# A helical minibinder on a Roseibium ferredoxin

The surface covered by this 88-residue minibinder belonged to a ferredoxin family protein from Roseibium. It consisted of cysteine-bearing loops and short helical stretches, with a hydrophobic patch flanked by acidic side chains.

Target sequence: MTLVITSTCIDVKDGICTTVCPVDCIYEGERMFYIHPTECIECGMCESICPVDAIRYADEVEEAQHAFLAINDAAFRDGADTLLEPGGWSKGDEPLKDPPGLATLAEHYLRKDTL

Starting binder: DIERIIFKFADALAIVLGYLEKLIVKAKKNPSKALLYYLKKIFIRMMRAYDRFERYLEKEYPGSDALALAKRIFEYYRERHEELFRQL

This is the structural model for those sequences.
């Protein structure tokens, strides 16, 4: 499976996770970072160092954050639902567009209103 | 290819080691429950990261010189991280 970045990264974007990824599979987005689902080797270095505790192994994502399983995957999909394979992130690369649904999720998590 | 990934993982281990060194100096001067908790969290998650990466190499490159190289590097860094954690 993979690691995934969850809600506490939104509008924080600390970025230390990118410095410890041995395969450079963590990509800057507009409001958060995203982990590529097939480039990731599941080592967990990013989880160990994230200061806002945003990162989880996919099988350990708490129920309230399950939407981020789809969000991290969607960040790498084009309009034809084809998985893009960028081949590694470098600092200075143009940020990915945030995937559909992120703004709605951010509203729910950042406002503390749960439905 | 795989050797490059192993060396990048080792670089990541070194980055985390340096970060822990700074935090341990801080914790010795101004101990706090929150800082101690954070240091323990990093250490525990680092030990899991060693195991996960070794498992990846065992799965993808069983019996390889790359796996043997990684195990030697991990033993070195694991010992260094454990030595630092003992200072807490």
């Amino acid at each position: 499976m993979t690691l995934v970045i969850t809600s506490t990264c939104i509008d924080v974007k600390d970025g230390i996770c990118t410095t410890v990824c041995p395969v450079d599979c963590i990509y800057e987005g507009e409001r958060m970072f995203y982990i590529h689902p097939t480039e990731c080797i599941e080592c967990g270095m990013c989880e160990s160092i994230c200061p806002v505790d945003a990162i989880r192994y996919a099988d350990e994502v708490e129920e309230a954050q399950h939407a981020f399983l789809a969000i991290n995957d969607a960040a790498f999909r084009d309009g034809a639902d084809t998985l893009l394979e960028p081949g590694g992130w470098s600092k200075g690369d143009e940020p990915l567009k945030d995937p559909p649904g992120l703004a709605t999720l951010a509203e729910h998590y950042l406002r503390k209103d749960t439905l | 290819d795989i050797e490059r990934i192993i060396f990048k993982f080792a670089d990541a281990l070194a980055i985390v080691l340096g970060y822990l060194e700074k935090l341990i100096v801080k914790a010795k001067k101004n101990p706090s429950k929150a800082l101690l908790y954070y240091l323990k969290k990093i250490f525990i998650r680092m030990m899991r990261a060693y195991d996960r990466f070794e498992r990846y190499l065992e799965k993808e490159y069983p019996g390889s010189d790359a796996l043997a190289l990684a195990k030697r590097i991990f033993e070195y860094y694991r010992e260094r991280h454990e030595e630092l954690f003992r200072q807490l």

Binder helix 1 lay across target V20, P22, M45 and I49, while helix 2 ran from target E47 and D53 toward C43 and I41. Each new design was made from the best one so far, the working design. All structures and binding changes came from computed predictions of the interface, not from measurement.

## Helix 1 and the arginines of helix 2

Introducing I5W, R45I and R52W into the binder sharply lowered its predicted affinity. Binder I5 had rested against target V23, R45 had formed salt bridges with target E47 and D53, and R52 had lain on target C43 and Y57. The variant could not be placed reliably on the target. The tryptophans may have been too bulky, but no single mutation could be blamed.

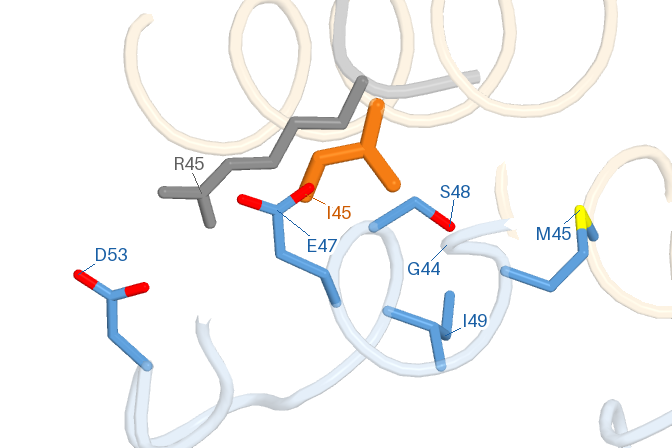
R45I, overlaid on the earlier pose near target E47, S48 and D53, with the old side chain gray, the new one orange and target residues blue. Throughout, dashed lines are the polar contacts of just the one model drawn; the text follows the consensus of the predictions, so the two can differ.

The modelled interaction between the target and the A12H variant suffered. Binder A12 had tucked its methyl group against target V20, and with histidine there the binding mode became uncertain. An imidazole ring probably needed more room than this spot offered.

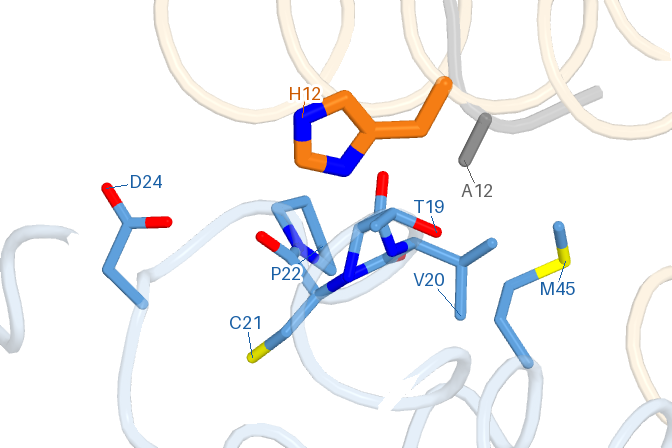
A12H beside target V20, C21 and P22.

For I15D with R52Y, the predicted binding outlook was negative. Binder I15 had touched target V20, and R52 had met target C43 and Y57; no trustworthy complex emerged to show their replacements' contacts. A carboxylate beside valine could have been costly to desolvate, although the tyrosine might equally have been responsible.

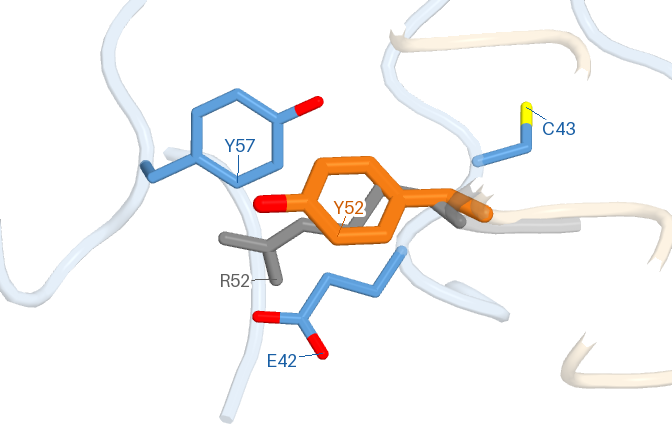
R52Y with target E42, C43 and Y57.

With K8R and R45L, the binder was predicted to bind more readily, and this became the working design. Binder R8 kept the lysine's contact with target P22 and its salt bridge to D24, and added a hydrogen bond to the target's C21 backbone. Binder L45 still lay against target E47 and S48, giving up the arginine's salt bridges but also removing a positive charge from beside target R56. Elsewhere, binder Y19 reached target I16, and binder K41 hydrogen-bonded to the backbone of target C50. Either mutation could have supplied the gain.

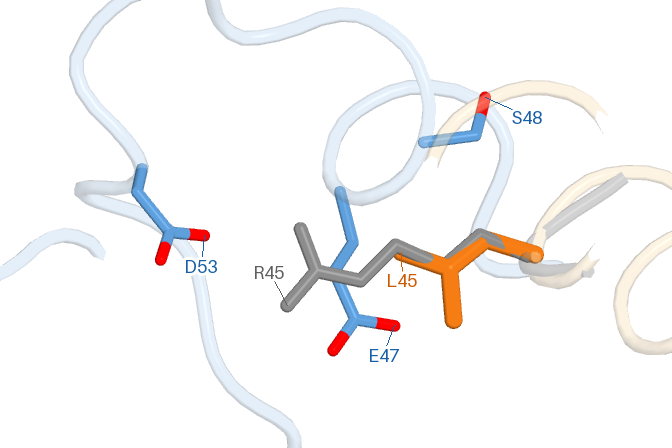
R45L against target E47, S48 and D53.

As I read the prediction, R8F was a heavy loss for binding. Phenylalanine could replace neither the salt bridge to target D24 nor the hydrogen bond to target C21, and the binder no longer had a well-defined position. This suggested that the arginine's polar end mattered.

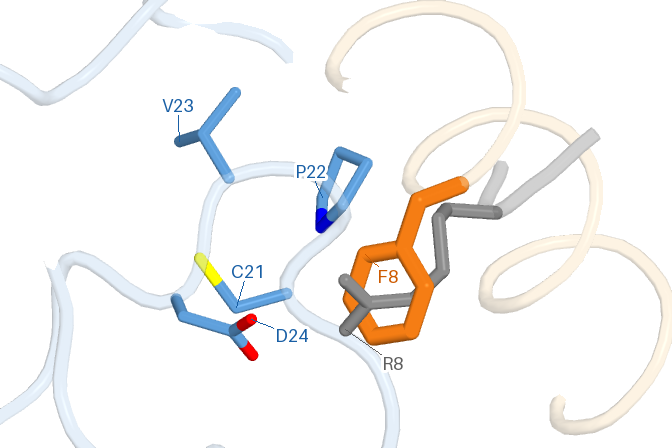
R8F, superimposed on the earlier pose, near target C21, P22 and D24.

## Around the target's C50 loop

The Y38F variant, modelled with the target, appeared to be a much weaker binder. Binder Y38 had hydrogen-bonded to the backbone of target I49 and leaned on P51, whereas phenylalanine only grazed target C50. The recently acquired contacts of binder Y19 and K41 disappeared too. Since only a hydroxyl had been removed, I inferred that its hydrogen bond helped seat this end of helix 2.

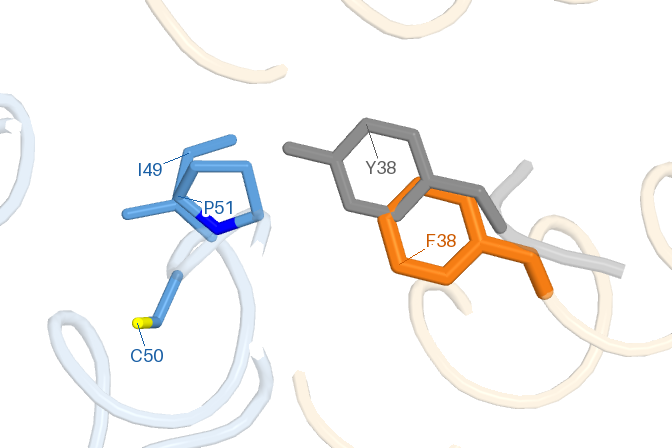
Y38F beside target I49, C50 and P51.

Putting A12M and K41R into the binder lowered its predicted affinity. Binder M12 met target V20, as alanine had. Binder R41 kept the lysine's bonds to target C50 and D53 and added one to the E47 backbone. Farther along, however, binder A49 shifted from target M45 to G44, and binder R52 left target C43, so the extra bond may have come at the expense of packing.

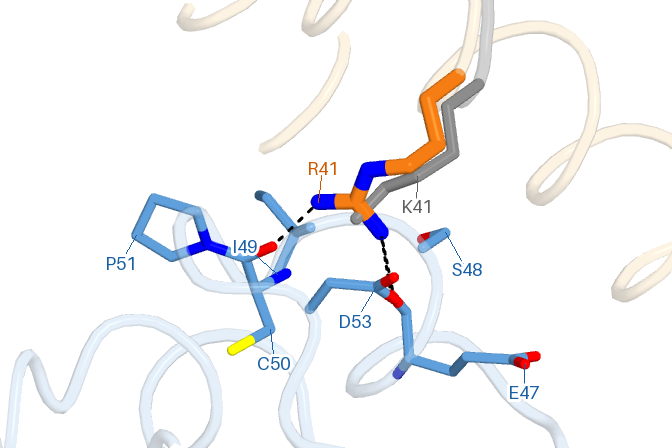
K41R among target E47, C50 and D53.

The computed interaction also suffered with K41R alone. Here the arginine retained the salt bridge to target D53, but lost the backbone hydrogen bond to target C50 and approached the like charge of target R56. The longer side chain seemed an awkward fit despite conserving the charge.

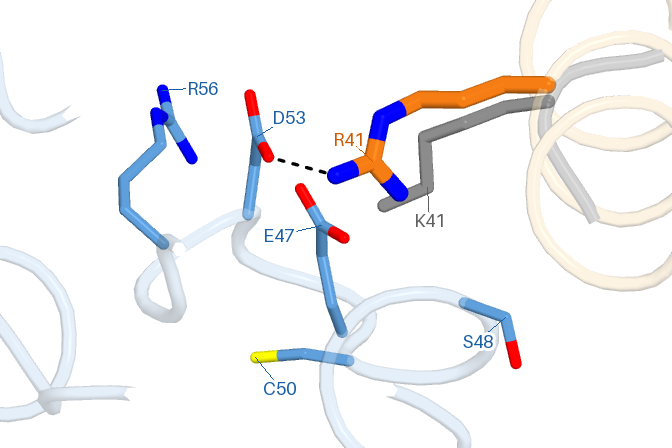
K41R with target C50, D53 and R56.

For K41R with M46G, the predicted outlook was about neutral, and the working design stayed unchanged. Binder R41 bonded to the target's E47 and C50 backbones and paired with D53. Glycine gave up nearly all of binder M46's packing against target M45 and S48, while binder V16 picked up target M45. Removing the methionine may have let the helices settle enough to accommodate the arginine.

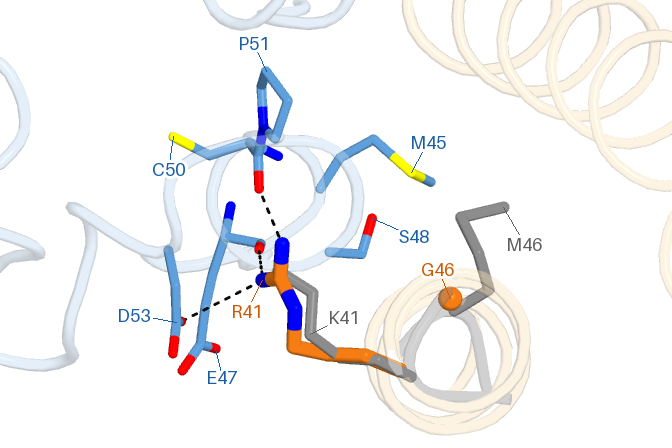
K41R and M46G facing target M45, E47, S48, C50 and D53.

Carrying V16D, Y38I and L45R, the binder was expected to bind less readily. Binder D16 exchanged valine's contact with target I49 for a hydrogen bond to S48. Binder I38 made no lasting contact where tyrosine had held the target backbone, and binder Y19 and K41 lost the same contacts as with Y38F. Binder R45 recovered its salt bridges, along with its proximity to target R56. The missing anchor at position 38 was a plausible cause, though not an isolated one.

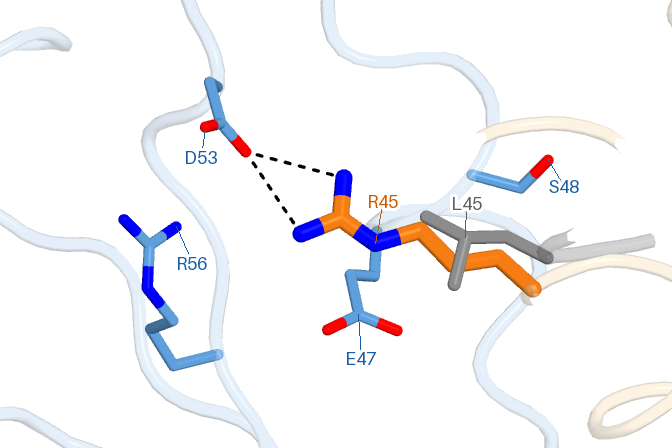
L45R near target E47, S48, D53 and R56.

To my eye, V16Q, Y38R and F53Y together were a gain for predicted binding, and all three entered the working design. Binder Q16 left target I49 to lie against M45 and hydrogen-bond to both the side chain and backbone of target S48. Binder R38 traded the tyrosine's contacts for bonds to the target's E47 and C50 backbones and a salt bridge to D53, a natural arrangement for a charged group with several donors. Binder Y53 added target P22 to its predecessor's contacts with I41 and C43.

The neighbours adjusted as well: binder F9 moved from target C43 and M45 to I41, and binder K41 paired with target E47. The credit belonged to the combination.

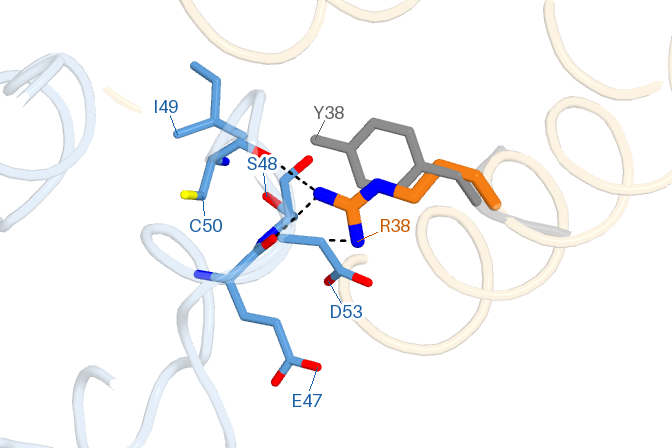
Y38R near target E47, C50 and D53, with the old binder laid onto the new pose.

The variant with F9Y, L13A and R38Y looked far weaker in the modelled complex. Binder Y9 kept target P22 but swapped I41 for C43 and M45, while A13 scarcely reached target M45, which leucine had covered. The restored binder Y38 merely brushed target C50, making neither the arginine's bonds nor its own former one. Binder Q16 also lost packing, and K41 its salt bridge to target E47. What tyrosine could do at position 38 apparently depended on the residues around it.

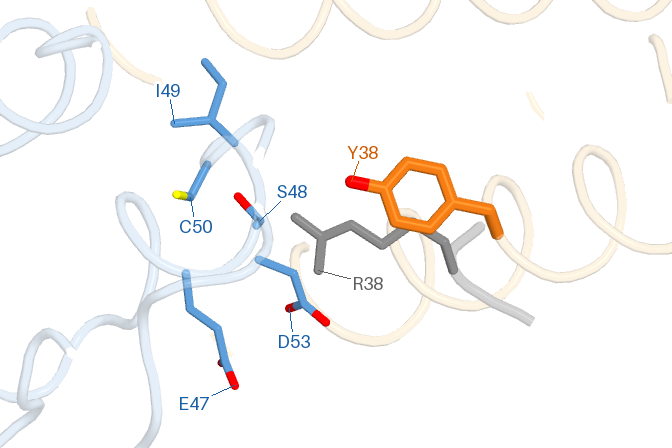
R38Y beside target E47, I49, C50 and D53.

## The surface from target V20 to the C43 loop

Introducing A12M and A49G greatly lowered the predicted affinity. The binder's alanines had sat against target V20 and M45 respectively, and without them no dependable arrangement was found. Methionine may have crowded the interface, while glycine removed a contacting methyl group and could have loosened helix 2, but there were no contacts to settle the question.

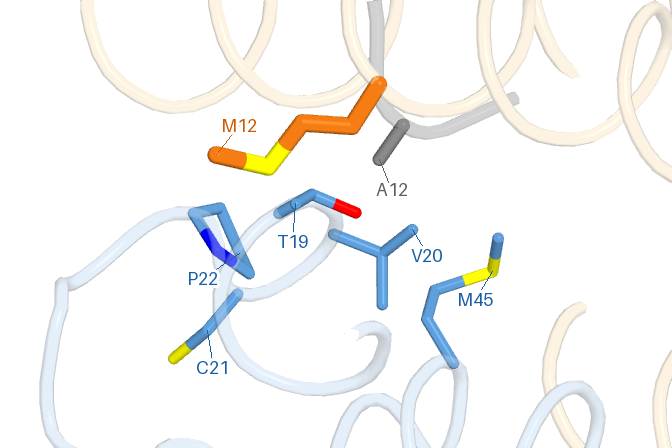
A12M near target V20, P22 and M45.

The predicted interaction suffered badly with I5W, I15W and K41L. In the working design, binder I5 touched target P22, I15 covered target T19 and V20, and K41 paired with target E47. The variant's placement was too uncertain to interpret. Leucine could not form that salt bridge, and the large rings may have kept helix 1 from lying close.

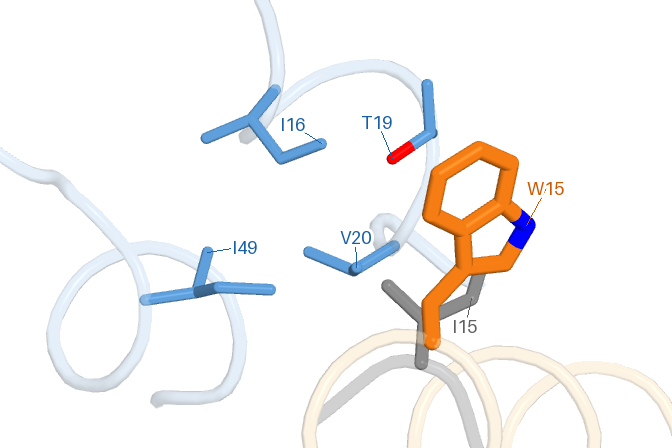
I15W among target I16, T19, V20 and I49.

For R52V, the computed binding outlook was positive, and the mutation was carried forward. Binder R52 had lain along target E42 and C43, with a salt bridge to E42. Valine gave up that charge pair, kept both packing contacts and added target I41. A compact hydrophobic side chain seemed to suit this loop better than a long, flexible one, consistent with the poor showing of the earlier combinations that put large rings here.

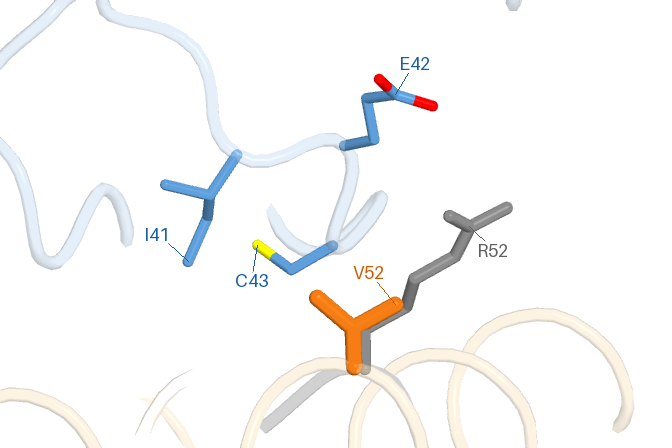
R52V against target I41, E42 and C43.

With A49G, V52R and Y53F, the binder was predicted to bind far less readily. Binder G49 retained little of alanine's contact with target C43 and M45. Binder R52 regained its salt bridge to target E42 but lay on Y57 instead of the loop, and binder F53 held only target I41, losing P22 and C43. All three positions thus withdrew from target C43, which may explain the size of the loss.

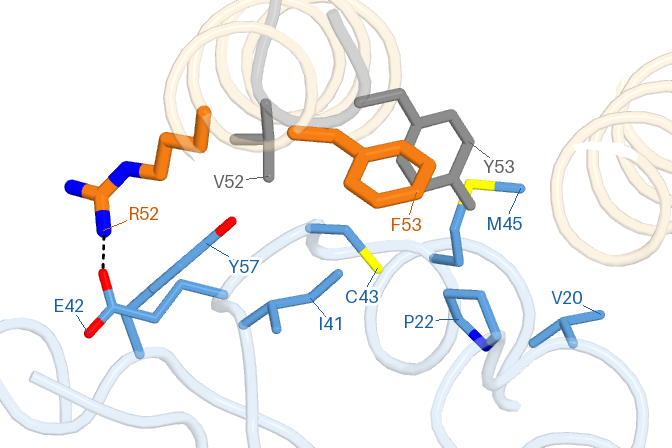
V52R and Y53F with target P22, I41, E42, C43 and Y57.

## The interface as a whole

The best design was the one produced by R52V, carrying K8R, V16Q, Y38R, R45L, R52V and F53Y. Its interface was confidently modelled, and its predicted binding was far better than that of the starting binder.

Final binder: DIERIIFRFADALAIQLGYLEKLIVKAKKNPSKALLYRLKKIFILMMRAYDVYERYLEKEYPGSDALALAKRIFEYYRERHEELFRQL

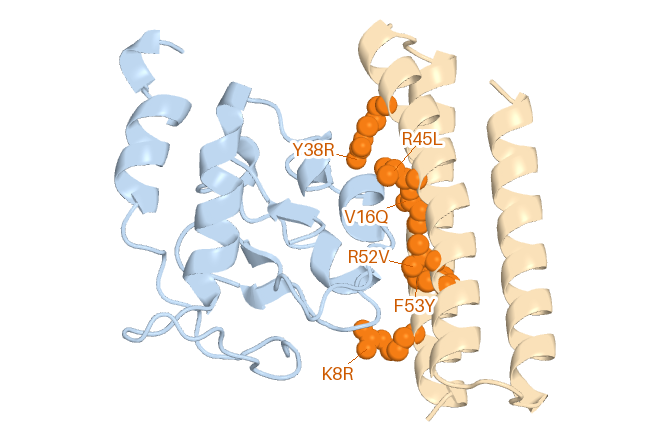
The final complex, with the target pale blue, the binder pale orange and the side chains that differ from the start as orange spheres.

The predictions favored a closely packed hydrophobic centre held by polar anchors. On the binder, those anchors were an arginine at position 8 for target D24 and the C21 backbone, a glutamine at 16 for target S48, and a donor at 38 able to reach the target backbone around C50, with arginine also engaging D53. Lysine was preferred at binder position 41 when tested alone against arginine.

Between the anchors, the favored binder covered target V20 with A12 and I15, target M45 with L13, M46 and A49, and target P22 with F9 and Y53. It set an uncharged L45 against target E47 and S48, and a compact V52 beside Y53 on the target's I41 to C43 loop. The predictions argued against histidine at binder position 12 and against stripping the donors from 8 or 38. Less directly, since these came only in combinations, they also disfavored tryptophan at 5 or 15, methionine at 12, large rings at 52 and glycine at 49.